# Interface mutations in a minibinder against an NADPH-dependent FMN reductase-like protein

The target is an NADPH-dependent FMN reductase-like domain-containing protein. Its binding site consists of a largely hydrophobic loop with an arginine at each end, together with neighbouring helices and loops.

Target sequence: MANLVISSSLNPKSRSRLLALIAFKTLKNMDVSVDWLDLADHSIPLCDGDSTYKNSKVKELREKIQNAKGILFAVPIYNYDVNAAAKNLIELTGDAWANKVVGFLCAAGGKGSYMSVMSLANSLMLDFRCLIIPRFVYSTGEDFEEGEVTDPNVGNRVSELAKELDRICMALSKQP

Starting binder sequence: GDEEELSEELEELLEELIELAEEKGGDDIDYFFVHQVVYFADNTGNYEDAIELAKMVLAYLKS

Structure prediction before any mutation:
Amino acid sequence: MANLVISSSLNPKSRSRLLALIAFKTLKNMDVSVDWLDLADHSIPLCDGDSTYKNSKVKELREKIQNAKGILFAVPIYNYDVNAAAKNLIELTGDAWANKVVGFLCAAGGKGSYMSVMSLANSLMLDFRCLIIPRFVYSTGEDFEEGEVTDPNVGNRVSELAKELDRICMALSKQP
Amino acid sequence: GDEEELSEELEELLEELIELAEEKGGDDIDYFFVHQVVYFADNTGNYEDAIELAKMVLAYLKS
């Protein structure tokens, strides 16, 4: 079983992607099987509830999600919610999310948006029976400088969440 | 009927999950996962899927 790190930002200067990179490197350094998905590298349509499910890029992303057990989902927070691209990915790939273990890596403009990921977490829990890890990471602009994560607490929390995801997924793979 | 039997099975699983989470020292992730099973069942009414989710959590807690 592989883990998947998703960077959902379309911004080339994304802060949430920096969190995703730390998580990805943490898992790679542990020799844990992990795949990488950056939505900025893929041209996928907005979901129309019909023909977009057949798009070849959508099918490719669906397979990456289907093949993962644990997913670290890095999202920028816009307007007290996750970014539209993250929501669109879930709409396009649907039941590929069934029974995943999910952790969130959030980057926001300010501290008041802490609960903004819960709408997406709620959808994943109720539609797809995802196990959501409650210790998601929330960061703000103060935690970054010149394209890097500079707050050591944020960096450590990202690494800890990645390790917890692997631990939980390993525990689930040993079902009798 | 069948829903009553599934509801009883789910209740027995939830009791076991709570006992295991307590035996492991009551970690916040463990209790949150147990809560997710309850949350799923209450909001969807889908006892078959809730039992499946509970069995996932059980496997995790026994590891």

All structures and effects on binding described here are computed rather than measured, and may be mistaken.

The starting binder has 63 residues, so all higher residue numbers belong to the target. Its second helix lays I29, F32, F33 and Q36 along the target loop from C130 to R135, while Y39, F40, N43 and T44 gather around target L126. Its third helix contributes D49, L53, M56, A59 and Y60. Each mutant is compared with the parent sequence, meaning the best design up to that point.

## 1. I29L/F33L

Probably, I29L/F33L leaves the binder holding the target far less tightly, according to the prediction. In the parent, I29 rests against target P134, R135 and E164, and F33 covers the hydrophobic L131, I133 and I168. The mutant cannot be placed reliably on the target. Leucine keeps both positions nonpolar but shifts a branch point and removes a ring, so shape may matter beyond hydrophobicity. The parent sequence is kept.

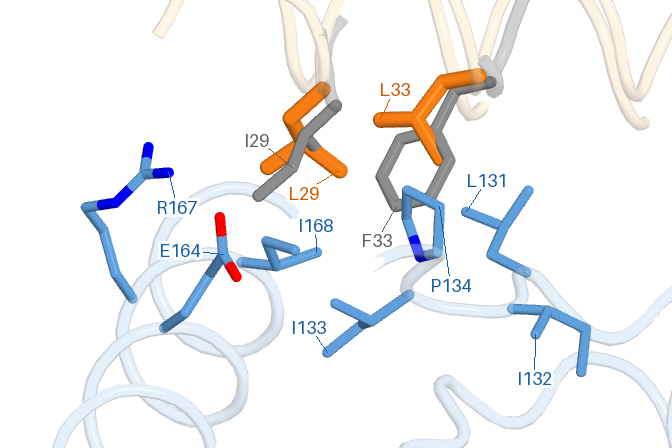
I29L/F33L is shown near target L131, I133, P134, E164 and I168, with old side chains in gray, new ones in orange and target residues in blue. Here and below, any dashes link polar atoms that lie close in one sampled model; the text goes by what most predictions agree on, which may be fewer bonds.

## 2. D28N/I29L

With D28N/I29L, predicted binding weakens sharply. Binder D28, at the start of helix 2, forms a salt bridge with target R135, which I29 also touches. No dependable structure emerges for the mutant complex. Asparagine has the size of aspartate without its charge, making a lost salt bridge a plausible cause, although I29L may contribute. Neither mutation is retained.

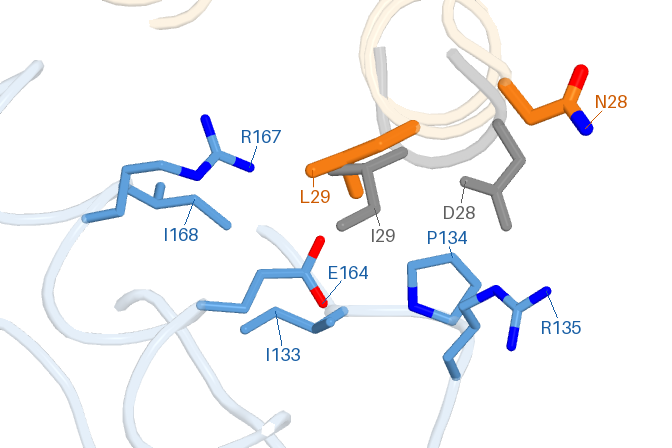
D28N/I29L is shown beside target P134, R135 and E164.

## 3. F32W/Q36W

Of the two, the parent sequence and the F32W/Q36W mutant, the better predicted binder is by far the parent, which stays. Binder F32 lies on target I132 and P134, and Q36 hydrogen-bonds to the backbone of C130 and I132. The mutant's placement is uncertain. Two tryptophans a helical turn apart may crowd this loop, and an indole cannot reproduce the paired donor and acceptor of glutamine.

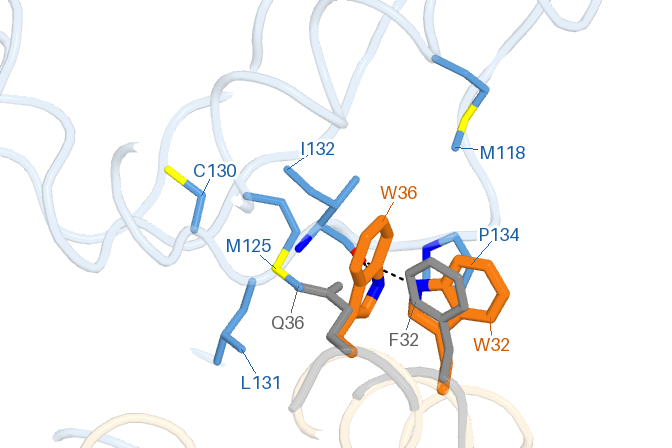
F32W/Q36W is shown with target M125, C130, I132 and P134.

## 4. I29Y/D49W/S63Y

Seemingly, the I29Y/D49W/S63Y mutant's affinity, as computed, is much lower than that of the parent sequence. The mutations span the interface: I29 sits by target P134, D49 pairs with R129, and the terminal S63 touches A171. Added aromatic bulk or the loss of the acid could be responsible, but there is no reliable complex to distinguish them. The mutant is set aside.

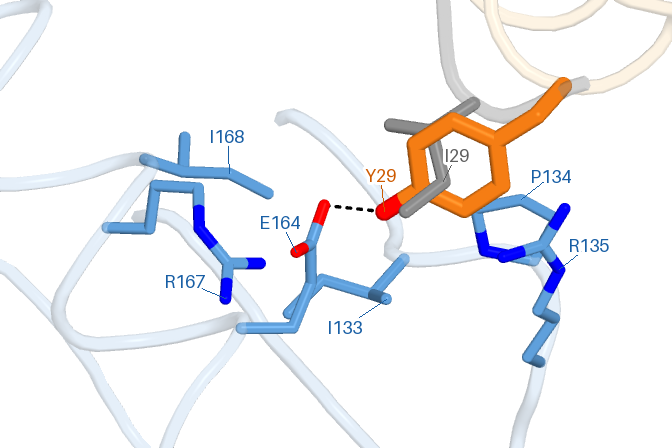
I29Y is shown among target P134, R135, E164 and I168.

## 5. D27G/D28F

D27G/D28F is predicted to weaken binding greatly. Both binder aspartates form salt bridges with target R135 in the parent. In the mutant, G27 makes no lasting contact, F28 leans on P134, and I29 loses touch with R135. A new nonpolar contact apparently does not make up for removing both acids beside the arginine, and the parent is unchanged.

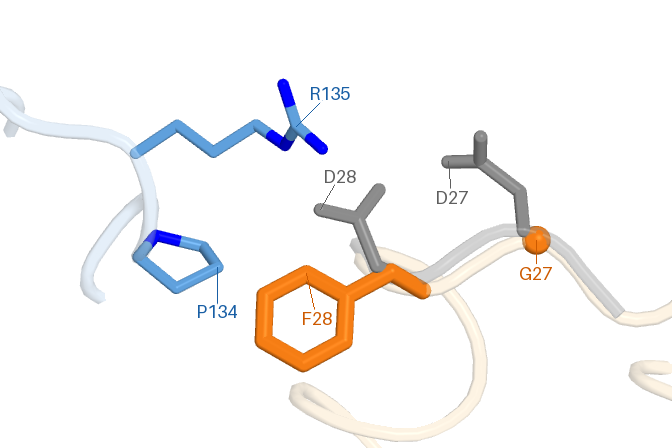
D27G/D28F is shown next to target P134 and R135.

## 6. N43F/A59S

The binder with N43F/A59S is expected to underperform the parent sequence by a wide margin. In the parent, N43 on helix 2 meets target L126, and A59 on helix 3 meets Q175. Phenylalanine beside a leucine looks chemically reasonable, yet the mutant has no well-defined binding mode. The contacts do not explain the loss, and both mutations are dropped.

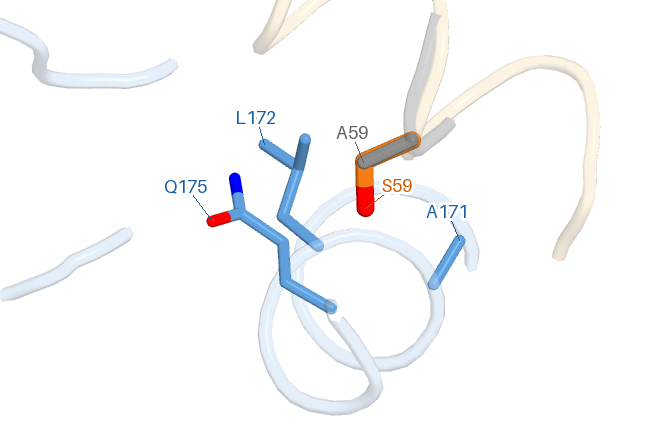
A59S, overlaid on the parent's pose, is shown with target A171, L172 and Q175.

## 7. Q36M/F40V/L53F

In the model, Q36M/F40V/L53F probably leaves the binder attached much less tightly. Binder Q36 bonds to the target loop's backbone, F40 lies across L126 and R129, and L53 touches R129 and L131. The new contacts cannot be assigned with confidence. Methionine lacks the amide needed for those bonds and valine has less reach than phenylalanine, either of which could contribute. The parent is retained.

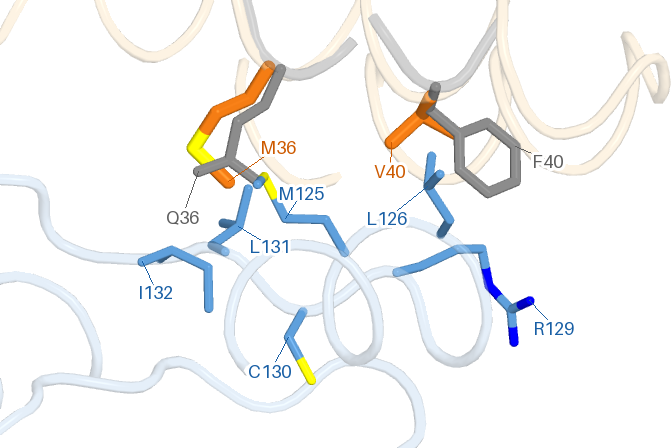
Q36M/F40V, overlaid on the parent's pose, is shown with target L126, R129, C130 and I132.

## 8. F33L/Q36M/F40N

With F33L/Q36M/F40N, modelled binding falls steeply. Helix 2 loses the ring facing target L131 and I168, the amide bonded to the loop backbone, and the ring facing L126 and R129. No trustworthy complex results. The centre of the interface is presumably stripped of too much at once, though no single mutation can be blamed. None is carried forward.

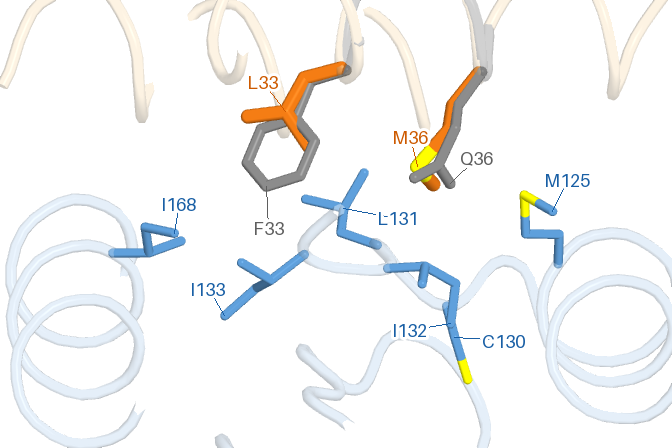
F33L/Q36M, overlaid on the parent's pose, is shown with target M125, L131, I132 and I168.

## 9. Y39T/D49N

Between the parent sequence and Y39T/D49N, the prediction strongly favors the parent, which is kept. Binder Y39 hydrogen-bonds to target N122 and rests on L126, while D49 pairs with R129. The mutant's position on the target is unresolved. Threonine is probably too short to reach N122, and asparagine cannot form a salt bridge.

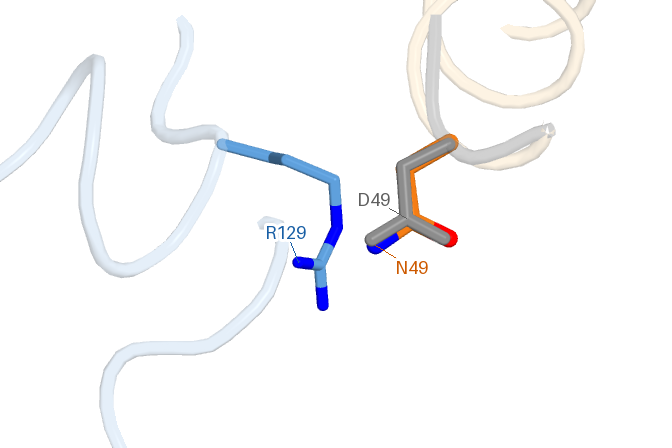
D49N, overlaid on the parent's pose, is shown beside target R129.

## 10. F32D/D49S

The computed affinity of F32D/D49S appears far lower than that of the parent sequence. Binder position 32 gains a charge where it faced the nonpolar target residues I132 and P134, and position 49 loses the charge that complemented R129. Either mismatch could be costly, but without a credible mutant complex this remains an inference. Both mutations are discarded.

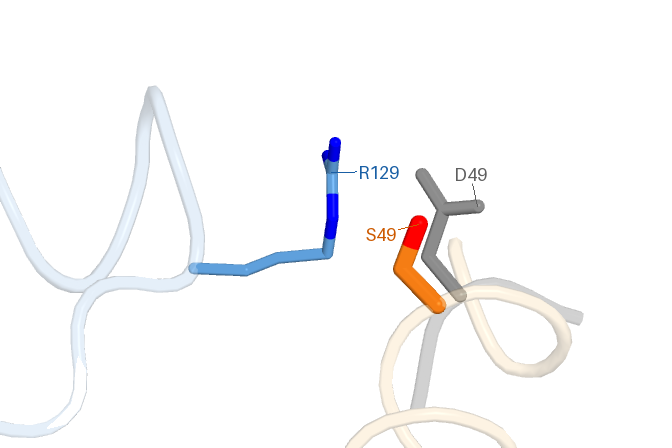
D49S, overlaid on the parent's pose, is shown beside target R129.

## 11. E4A/M56R

E4A/M56R is predicted to improve binding greatly. Binder M56, on helix 3, lies against target N99, L131 and L172. Arginine keeps the contact with N99 and adds a hydrogen bond to its backbone, a role suited to a long side chain tipped with donors. Elsewhere, binder I29 gains contacts with I133 and I168.

Position 4, on helix 1, has no persistent contact with the target before or after. M56R is thus the likelier cause, although an indirect effect of E4A cannot be excluded. This mutant becomes the parent sequence.

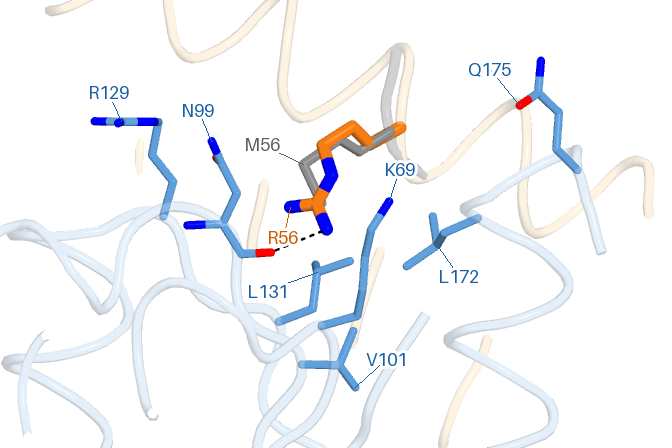
M56R is shown with target N99, V101, R129, L131 and L172.

## 12. D28E/I29L

The binder with D28E/I29L underperforms the new parent sequence in the prediction. E28 preserves the salt bridge to target R135, but no longer packs against it, and binder D27 loses its own bridge. L29 keeps P134, E164 and I168 while giving up I133 and R135. The start of helix 2 seems to fit the loop less closely, despite a new contact between binder R56 and L172. The mutant is not retained.

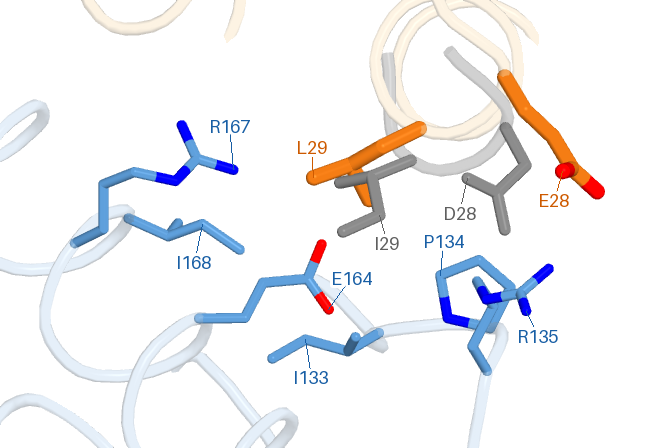
D28E/I29L is shown near target I133, P134, R135 and E164.

## 13. F33Y/F40L

Probably, F33Y/F40L leaves the binder with a much looser predicted hold on the target. Y33 keeps the hydrophobic partners of F33, adds target P134 and hydrogen-bonds to E164, while L40 still touches L126 and R129. Binder R56 also gains contacts. However, D28 loses its bridge to R135, and I29 separates from I133 and E164. Accommodating the hydroxyl may displace these neighbours, though the smaller residue at 40 could also matter. The parent stands.

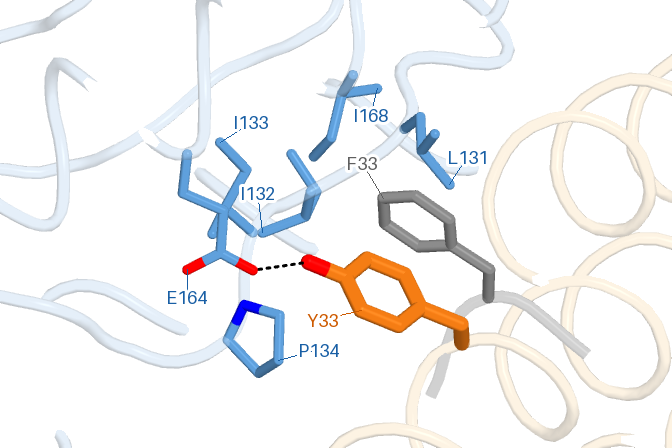
F33Y is shown with target L131, I133, P134, E164 and I168.

## 14. D27E/D49E/A59E

With D27E/D49E/A59E, computed binding weakens greatly. Binder E49 maintains the salt bridge to target R129, and E59 reaches L172 where alanine only grazed A171. At the other end of the site, E27 makes no stable contact, D28 loses its bridge to R135, and I29 leaves I133 and R135. Disengagement from R135 is a plausible explanation, even though both acids are still present. All three mutations are dropped.

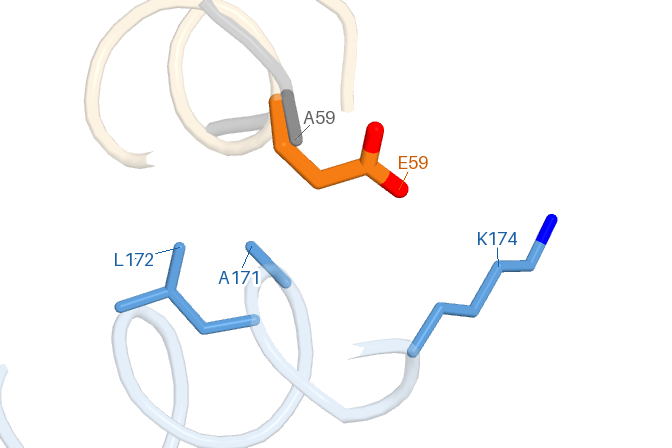
A59E is shown beside target A171, L172 and K174.

## 15. Y39F/L53K

Of the parent sequence and Y39F/L53K, the parent is expected to be much the better binder, and it remains in place. F39 lies against target N122, M125 and L126 but lacks the hydroxyl that bonded to N122. K53 exchanges leucine's contact with L131 for hydrogen bonds to the backbone of R129 and C130. Those bonds may not repay the lost interactions or the cost of bringing a charge near a hydrophobic patch.

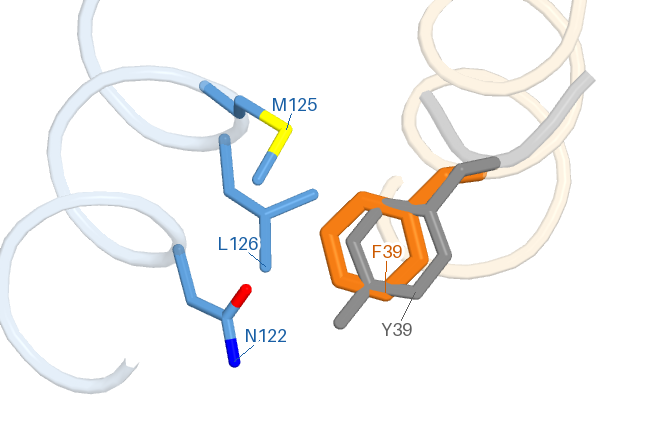
Y39F is shown with target N122, M125 and L126.

## 16. D28E/Y31A

Seemingly, the modelled affinity of D28E/Y31A is lower than that of the parent sequence. E28 again keeps the salt bridge to target R135 without aspartate's packing, and binder I29 loses I133. Position 31 makes no sustained target contact as either residue. The resemblance to mutant 12 suggests that the shorter acid fits better at 28, although neither mutant isolates D28E. The parent is kept.

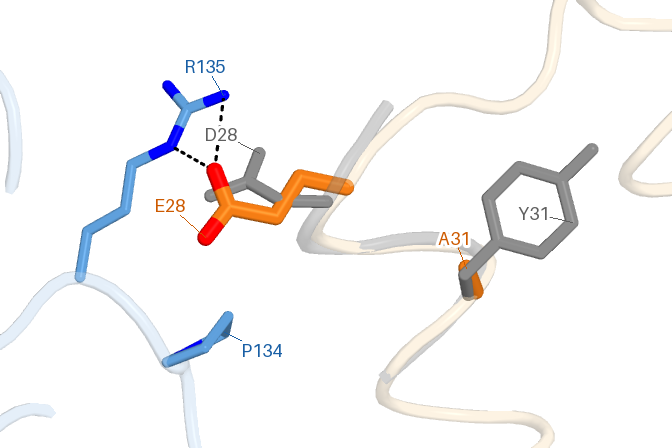
D28E/Y31A is shown with target P134 and R135.

## 17. F33I/R56K

F33I/R56K substantially weakens predicted binding. In the parent, F33 covers target L131, I133 and I168, and R56 bonds to the backbone of N99. The mutant adopts no reliable orientation. Isoleucine may fill the hydrophobic patch poorly, while lysine keeps the charge but lacks arginine's reach and flat array of donors. Neither mutation is adopted.

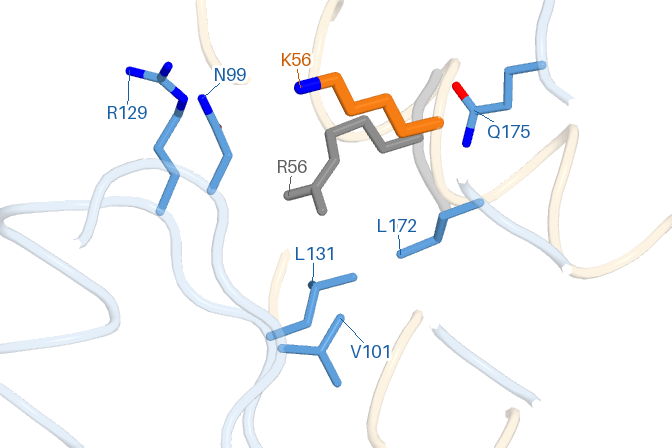
R56K is shown near target N99, L131 and L172.

## 18. F32Y/F40I/L53F

The binder with F32Y/F40I/L53F is predicted to fall far short of the parent sequence. Y32 keeps target P134 but loses I132, and I40 only brushes M125, L126 and R129. F53 touches both R129 and L131, and binder R56 gains a backbone bond to R129. Meanwhile, I29 loses I133 and I168, and Q36 loses L131. Looser packing along helix 2 may outweigh the gains on helix 3. The parent is retained.

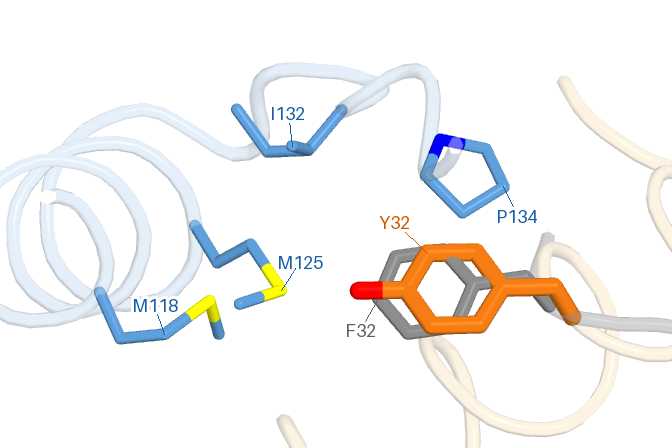
F32Y is shown with target M118, M125, I132 and P134.

## 19. I29T/F32S/A59K

Probably, I29T/F32S/A59K leaves the binder holding the target more tightly, as modelled. T29 gives up much of isoleucine's packing but stays on target P134 and hydrogen-bonds to E164. S32 also keeps P134, while losing I132. K59 replaces a marginal contact with A171 by lying along L172 and bonding to the backbone of L172 and K174. Carbonyls near the end of a helix are natural partners for a lysine.

Binder V57 gains target L131, whereas Q36 loses it and Y60 loses A171. Binder D27 leaves R135 and sits near the like-charged E164. The new hydrogen bonds plausibly outweigh these costs, but the credit cannot be divided among the mutations. All three are carried forward.

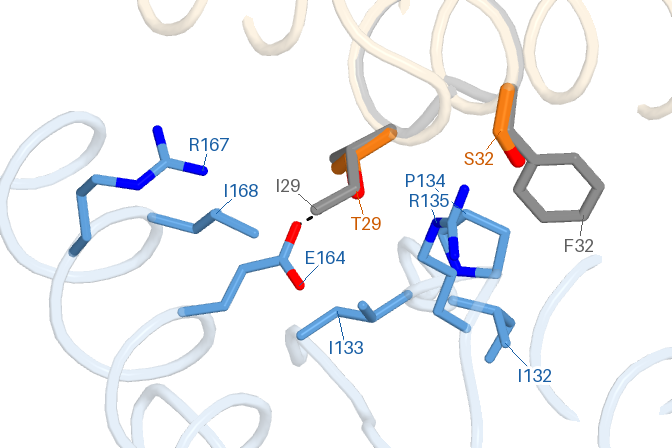
I29T/F32S is shown with target I132, P134, R135 and E164.

## Final design and preferences of the target

The best design overall is mutant 19, which carries E4A/I29T/F32S/M56R/A59K. It is predicted to bind far better than the starting binder, and its interface is modelled with confidence.

Final binder sequence: GDEAELSEELEELLEELIELAEEKGGDDTDYSFVHQVVYFADNTGNYEDAIELAKRVLKYLKS

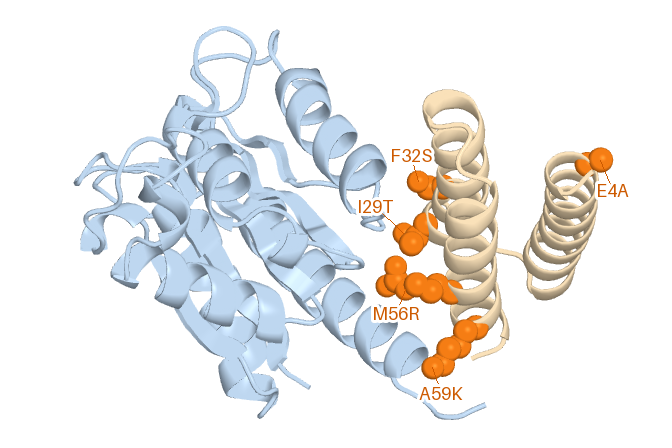
The final complex is shown with the target in pale blue, the binder in pale orange and the side chains that differ from the start as orange spheres.

Because every mutant combines mutations, preferences at single positions are inferred. At the centre, the predictions favor phenylalanine at binder position 33 against target L131 and I168, phenylalanine at 40 against L126 and R129, and leucine at 53 on L131. Alongside these, they favor glutamine at 36 for the backbone of I132 and tyrosine at 39 for N122. Aspartates at 28 and 49 pair with the flanking target arginines, R135 and R129, whereas the salt bridge from D27 appears dispensable.

At the edges, the predictions favor long, basic donors that reach the target backbone: arginine at 56 for N99, and lysine at 59 for L172 and K174. In combination with that lysine, small hydroxyl-bearing residues suit positions 29 and 32 beside P134, with T29 bonding to E164. The predictions disfavor designs that replace the central phenylalanines or Q36, neutralize or lengthen D28 or D49, put leucine or tyrosine at 29, or place a larger ring or an acid at 32.